Student: The target is thioredoxin from Sporolactobacillus: MKAIESVEEFQKVISGPKTVIIKFETTWCPDCKRLNMYVDDIVKDFKFEWFSADRDKFPDLGKDYQVLGIPSLLAFKNGKKTAHLRADDQSPEEIRDYLKTIDA

The starting nanobody, numbered sequentially, is: EVQLVESGGGLVQAGGSLGLSCSASGLTISTARMGWYRQAPGKQREFVARIFITGSIYYADTVKGRFTISRDNAKNTVYLQMNSLKPEDTAVYYCSSEDVLGNEYWGQGTLVTVSS

Co-folded model of the target and the binder:
């Protein structure tokens, strides 16, 4: 999963016509580490582009999109947030159910 | 304004049953992830049950087989049927919602006391 390296890159990747999933996380977060143990299997099963964003590195992005918990999985299409899951207490099955409700 | 209002709490003997209701206004429950959480005095709030927009249902291990979450979309109401109650089920029970954009709403809670 490619990490977002700048705010400019973030704006570019969310502006496309296909749905992009942004995984907001931090390097120290235990719930983020738990998600990362199985997230690659989930990514394989869906037709989205996926990026990670470090909320400590980009605190204004977290604030602007109301990322109040980590990890969080936000969907974007055409520059707009279309879905938002706080994933800190969600099972792999719950995350898959969330992703099934998102248009590609 | 979104409001979630729990009802049905009370005192019940161990082994007994109790049904909780959560009436929603200002949101349509079929478009949100609805859930129940509980908090005993001096403890962290814990997940109890969740029903997804799709109708998929998830339970905490400590209540699986004893509790049943359901919803009535026409009444905009979520239910928690609690059977085979134990003293450790004593808590304030909160109804919760999370819409597709991640907005979270919480009820004021209803107290359930299970006496031995």
């Amino acid at each position: 999963m490619k990490a977002i390296e700048s705010v400019e890159e973030f704006q570019k990747v969310i502006s496309g016509p296909k749905t992009v999933i942004i995984k907001f996380e931090t390097t120290w977060c235990p719930d983020c580490k738990r998600l990362n143990m199985y997230v690659d299997d989930i990514v394989k099963d869906f037709k989205f582009e996926w990026f990670s964003a470090d909320r400590d590195k980009f605190p204004d992005l977290g604030k602007d999109y109301q990322v109040l918990g980590i990890p969080s999985l936000l969907a974007f299409k055409n520059g707009k947030k279309t879905a938002h899951l706080r994933a800190d207490d969600q099972s792999p099955e719950e995350i898959r159910d969330y992703l099934k409700t998102i248009d590609a | 304004e979104v409001q979630l209002v729990e009802s049905g709490g009370g005192l019940v003997q161990a082994g007994g049953s109790l049904g909780l209701s959560c009436s929603a206004s200002g949101l349509t429950i079929s478009t949100a992830r609805m859930g129940w959480y509980r908090q005993a005095p001096g403890k962290q709030r814990e997940f109890v049950a969740r029903i997804f927009i799709t109708g998929s249902i998830y339970y905490a291990d400590t209540v699986k087989g004893r509790f049943t979450i359901s919803r009535d979309n026409a009444k905009n109401t979520v239910y928690l049927q609690m059977n085979s109650l134990k003293p450790e089920d004593t808590a304030v029970y909160y109804c919760s919602s999370e819409d597709v954009l991640g907005n979270e709403y919480w009820g004021q809670g209803t107290l359930v006391t299970v006496s031995s």

Tutor: Every structure and binding verdict here comes from computation rather than experiment.

Student: Could you help me understand how F52L, in the binder's CDR2, affects recognition?

Tutor: F52 has no dependable contacts, since the starting design cannot be placed reliably. With the substitution, predicted recognition improves greatly. L52 rests against the target's helix residue D97, perhaps fitting more easily than phenylalanine. This becomes the working design.

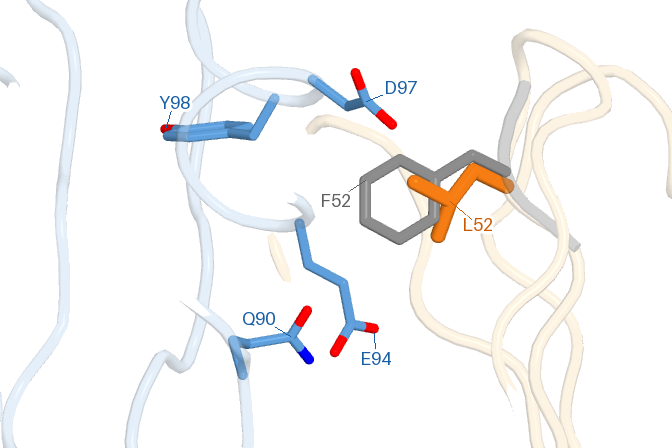
F52L near target E94, D97 and Y98, with the old side chain gray, the new one orange and target residues blue. Here and below, any dashes link polar atoms that lie close in one sampled model; the description keeps to bonds found in a majority of the models.

Student: What's the verdict on L52Y with S56G?

Tutor: L52 leans on target D97, and S56 hydrogen-bonds to it. The prediction is favourable, and both substitutions carry forward. Y52 packs against target E94 and D97 and hydrogen-bonds to E94, which phenylalanine's ring cannot do. G56 only grazes D97, but binder T54 now bonds to it, and binder I53 meets target T101. These helix contacts may outweigh those lost at target L85, R86 and D89.

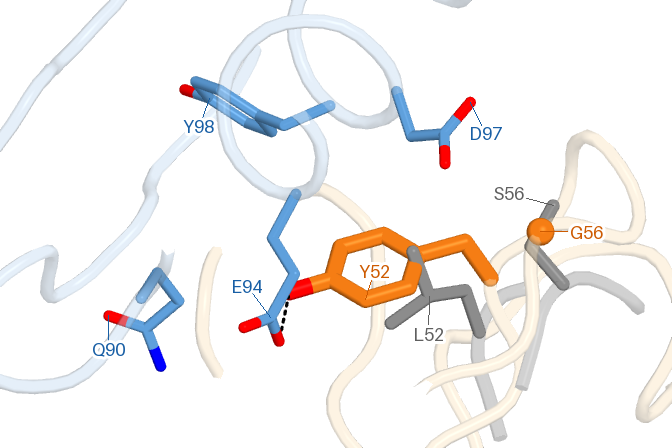
L52Y and S56G near target E94 and D97.

Student: Is T54N with Y58K neutral for binding?

Tutor: Both CDR2 residues hydrogen-bond to target D97, and Y58 also lies along E93 and E94, bonding to E93's backbone. The pair is predicted to be very detrimental, leaving no reliable pose. Lysine may complement acids, but probably cannot replace the ring's packing, though T54N could share the blame.

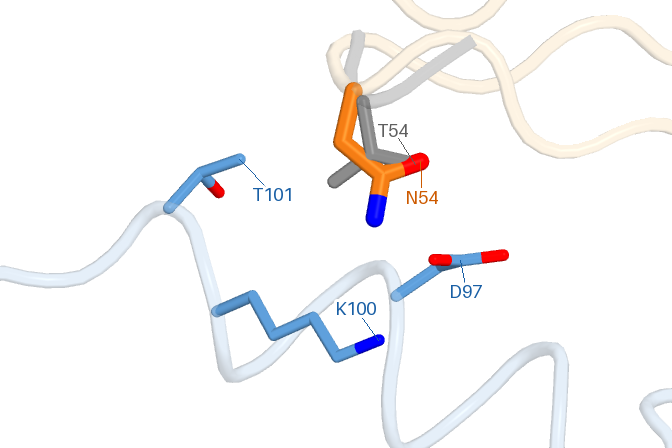
T54N, overlaid on the earlier pose, near target D97, K100 and T101.

Student: Is R33I with V100I tolerated without loss of affinity?

Tutor: R33, in CDR1, brushes target L85, while V100, in CDR3, pairs backbone to backbone with H84 on the same strand. Predicted affinity falls. I100 keeps that pairing and adds contacts with target A83 and Y98, while I33 hardly touches anything. Binder L101 loses its backbone bond to target K81, possibly offsetting the gains.

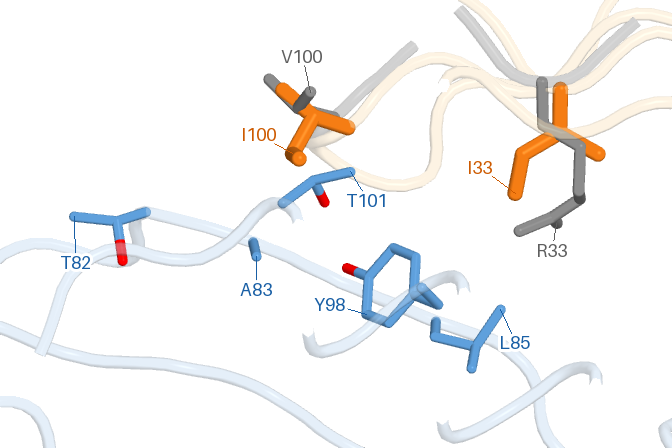
V100I and R33I near target A83, L85 and Y98.

Student: How do T54S and V100P affect recognition?

Tutor: T54 bonds to and packs against target D97, and V100 pairs with H84. Modelled recognition suffers badly. Both new residues keep those contacts, and binder Y52 gains a bond to target Q90. However, binder R50's salt bridge to target D89 disappears, as does the K81 bond. Proline may distort the strand pairing, but its effect isn't isolated.

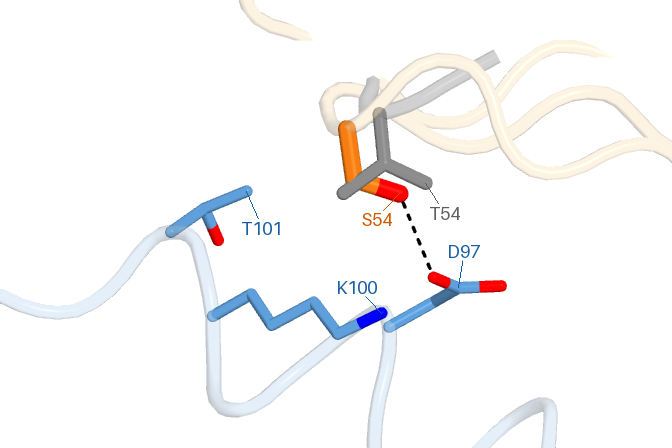
T54S near target D97, K100 and T101.

Student: What's the verdict on R50H, V100H and G102Q together?

Tutor: R50, in CDR2, forms salt bridges with target D89 and E94 and bonds to D89's backbone. V100 pairs with target H84, which G102 grazes. The prediction is strongly unfavourable, with no trustworthy placement. Histidine is shorter than arginine and mostly uncharged, so it probably cannot span both acids.

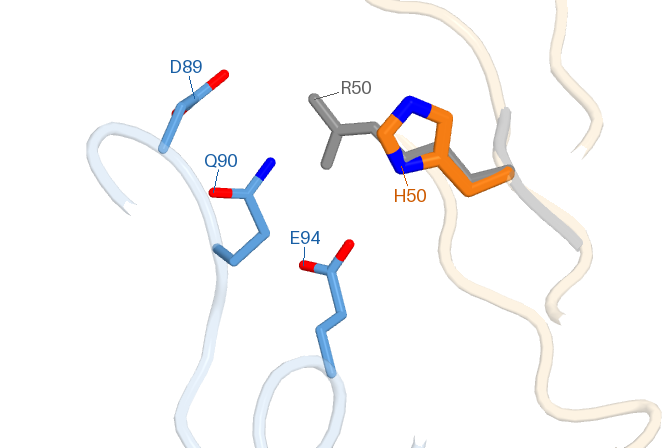
R50H, overlaid on the earlier pose, near target D89, Q90 and E94.

Student: Is R50Y with Y58K a neutral change?

Tutor: R50 bridges the target's acids, and Y58 covers its helix. The pair is predicted to be highly detrimental, and the pose becomes uncertain. The binder still has a positive charge and a ring here, which suggests that their placement matters.

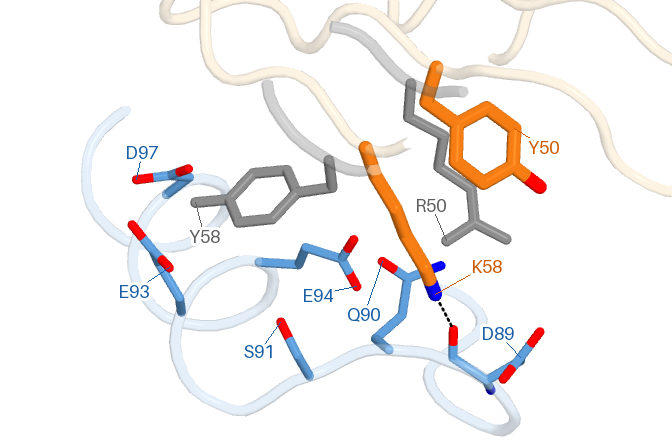
Y58K and R50Y near target D89, E93, E94 and D97.

Student: Are R50H, Y58Q and L101M tolerated together?

Tutor: Besides R50 and Y58 at the acidic patch, this alters L101, which packs against target K81 and T82 and bonds to K81 through its backbone. Predicted affinity drops steeply, with no settled pose. Removing both the charge and the ring is a plausible cause, so methionine's own effect stays unknown.

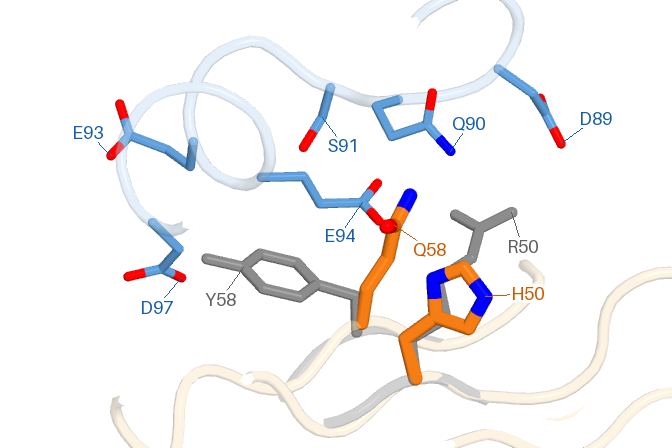
Y58Q and R50H, overlaid on the earlier pose, near target D89, E93, E94 and D97.

Student: What do Y52H and E98R do to recognition?

Tutor: Y52 sits on target E94 and D97, while E98, in CDR3, skims H84, L85 and R86. Predicted recognition suffers. H52 preserves tyrosine's contacts, and binder R33 gains a bond to target Q90. R98 forms a salt bridge with target D89 but approaches the positive R86. Binder R50 loses its D89 bridge, perhaps through competition, and the K81 bond goes too.

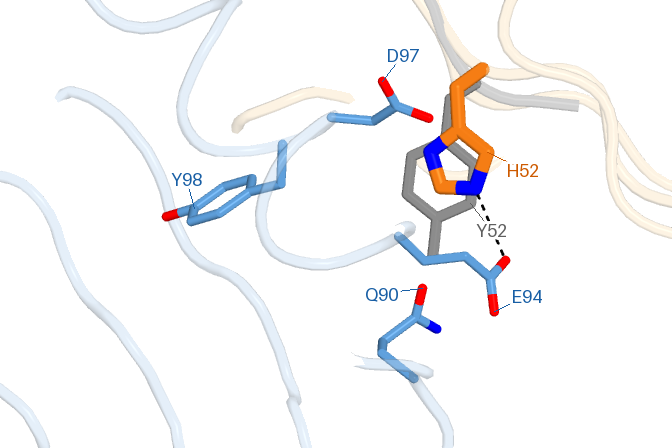
Y52H near target E94, D97 and Y98.

Student: What's the verdict on E98T?

Tutor: E98 only skims the target's strand. The prediction is neutral, with binding about the same, so the working design stands. T98 makes no lasting contact, suggesting that glutamate contributes little directly. The K81 bond also disappears, so losing it need not be costly.

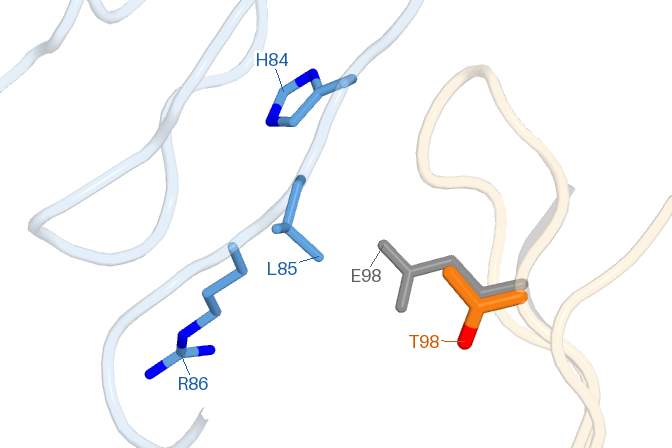
E98T near target H84, L85 and R86.

Student: Is E98R alone neutral?

Tutor: It replaces that same lightly engaged glutamate near target R86. It is predicted to be severely detrimental, with no dependable pose. As threonine is tolerated, added bulk or charge repulsion seems likelier than loss of the acid. Why it does less harm alongside Y52H is unclear.

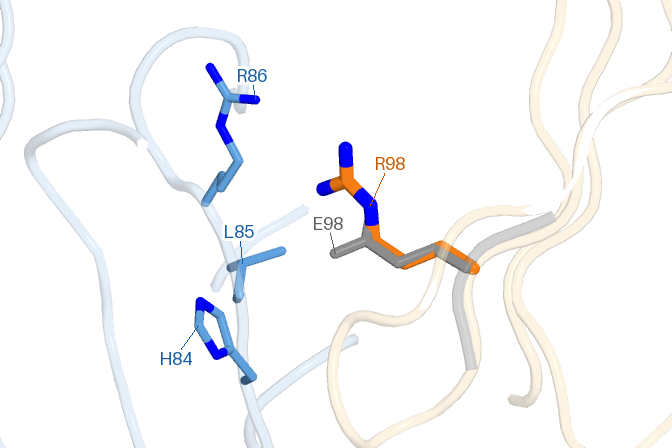
E98R near target H84, L85 and R86.

Student: Is R50Q with V100Y tolerated?

Tutor: R50 holds target D89 and E94, and V100 pairs with H84. Much predicted affinity is lost, along with any clear placement. Glutamine cannot form salt bridges, and tyrosine may crowd the strand; either could be responsible.

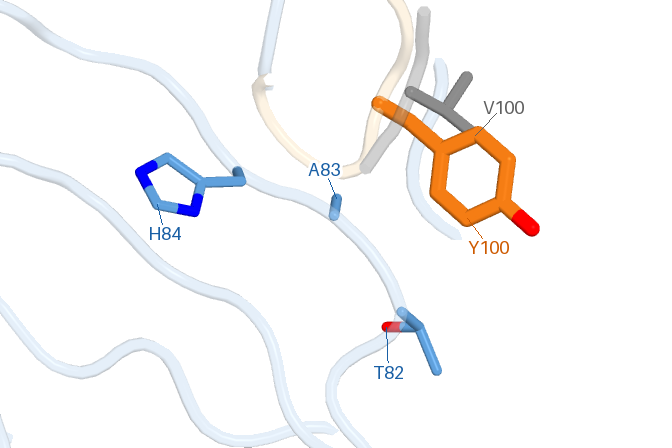
V100Y, overlaid on the earlier pose, near target T82, A83 and H84.

Student: How does recognition respond to Y52R with E98T?

Tutor: Y52 packs on the target helix and bonds to E94, whereas E98 is scarcely engaged. Computed recognition suffers greatly, and no convincing pose remains. Since E98T alone is neutral, suspicion falls on Y52R. Even beside acids, a flexible cation may be a poor substitute for snug packing.

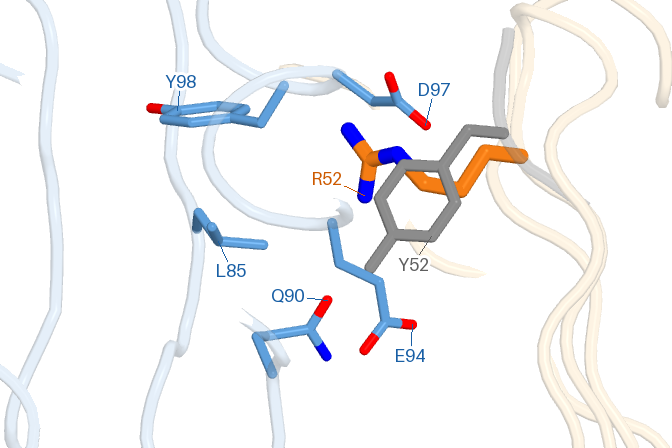
Y52R near target E94, D97 and Y98.

Student: What's the verdict on I53Y with Y58N?

Tutor: I53 rests on target T101, and Y58 spans E93, E94 and D97. The prediction is very unfavourable, without a credible pose. Asparagine probably lacks the reach to cover those residues, although tyrosine at 53 might also be too large.

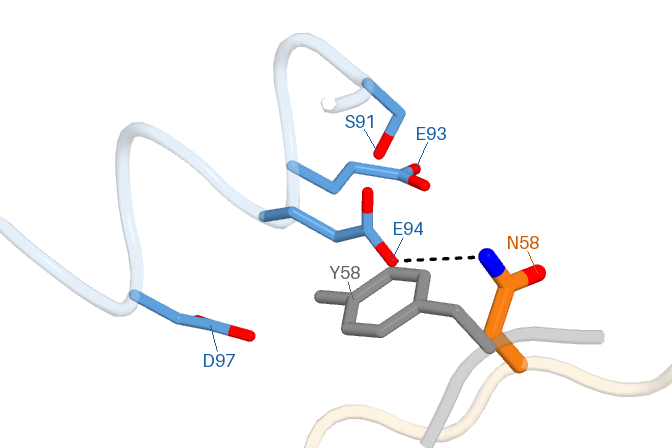
Y58N near target E93, E94 and D97.

Student: Is R33I neutral by itself?

Tutor: R33 makes only glancing contact with target L85. The substitution is predicted to be strongly detrimental. I33 has no persistent target contact, and so small a change in contacts doesn't explain the drop.

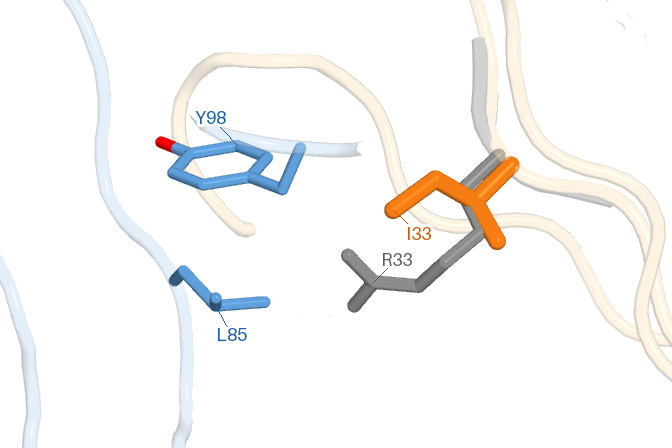
R33I near target L85 and Y98.

Student: Are R33I, E98T and V100I tolerated together?

Tutor: R33 and E98 brush the target strand, and V100 pairs with its H84. Predicted affinity actually improves, making this the working design. I33 grazes target L85, T98 stays clear, I100 adds packing on A83, and binder R50 now packs against target Q90. E98T, neutral alone, is all that separates this from the weaker R33I and V100I candidate. Perhaps removing binder R33 leaves E98's charge unbalanced unless it goes too.

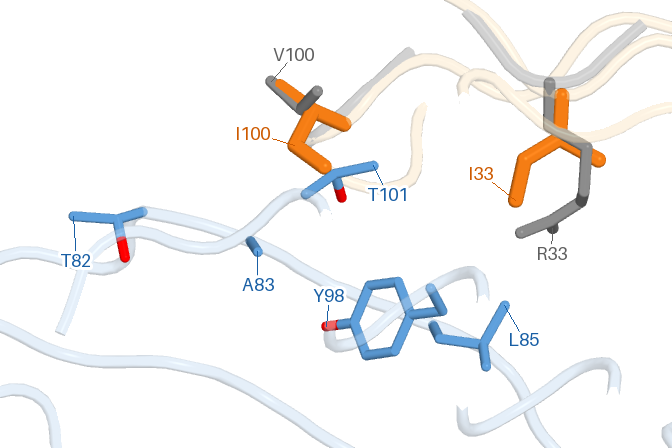
V100I and R33I near target A83, L85 and Y98.

Student: What do I53P and I100V do to recognition?

Tutor: I53 touches target T101, while I100 packs on A83 and pairs with H84. Predicted recognition improves, and both substitutions are kept. P53 and the restored V100 retain those contacts, so the contacts don't explain the gain. Proline may stiffen CDR2, but neither substitution is tested alone.

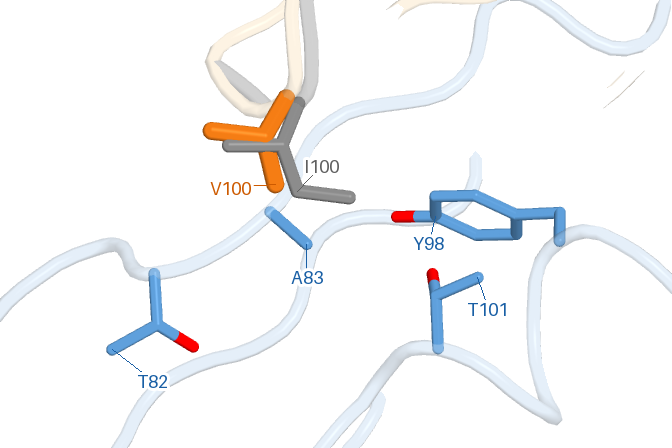
I100V near target T82, A83 and Y98.

Student: What's the verdict on G102D?

Tutor: G102, in CDR3, only just reaches target H84. The prediction is strongly unfavourable. D102 packs against H84 and forms a salt bridge with target R86, as does binder E104, and binder L101 meets target A83. Yet the K81 bond and R50's packing on Q90 vanish. Glycine may permit a loop shape worth more than the new charge pairs.

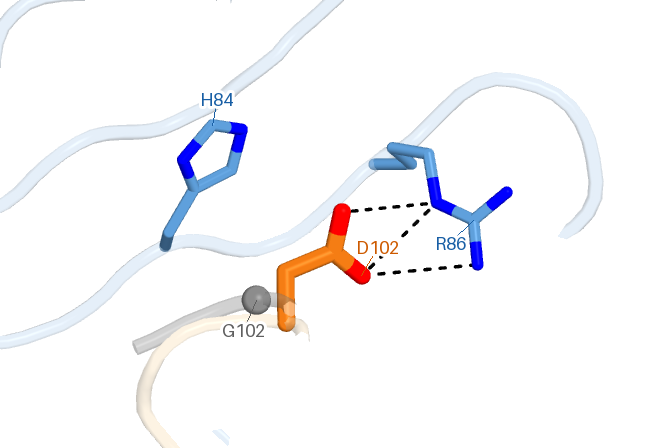
G102D near target H84 and R86.

Student: Which design comes out best?

Tutor: The candidate from I53P and I100V, predicted to bind far better than the start. It carries R33I, F52Y, I53P, S56G and E98T: EVQLVESGGGLVQAGGSLGLSCSASGLTISTAIMGWYRQAPGKQREFVARIYPTGGIYYADTVKGRFTISRDNAKNTVYLQMNSLKPEDTAVYYCSSTDVLGNEYWGQGTLVTVSS

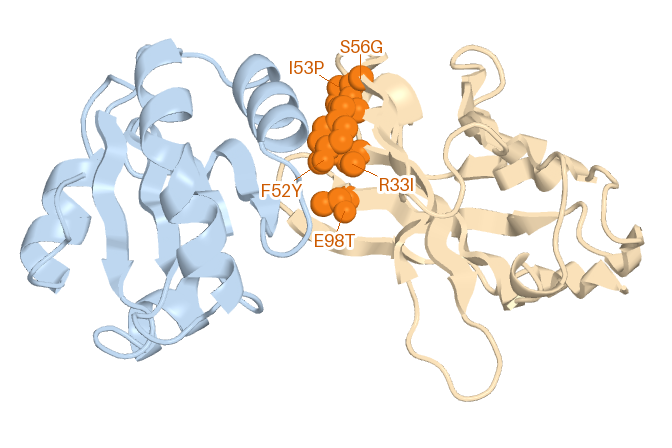
The final complex, with the target pale blue, the binder pale orange and side chains differing from the start as orange spheres.

Student: So what does this target want from a binder?

Tutor: The predictions favor a CDR2 fitted to its acidic helix and neighbouring loop. That means arginine at 50 to bridge target D89 and E94, and tyrosines at 52 and 58 to pack and hydrogen-bond along E93, E94 and D97. A small hydroxyl side chain at 54 bonds to D97, and a compact nonpolar residue at 53 meets T101. In CDR3, they favor aliphatic residues at 100 and 101, whose backbones bond to target H84 and K81, and glycine at 102.

Avoid arginine at 98, aspartate at 102, and isoleucine at 33 while E98 remains. Every candidate replacing R50 or Y58 loses its pose, though always with other substitutions present. An extra salt bridge does not guarantee better predicted binding, especially when existing contacts give way.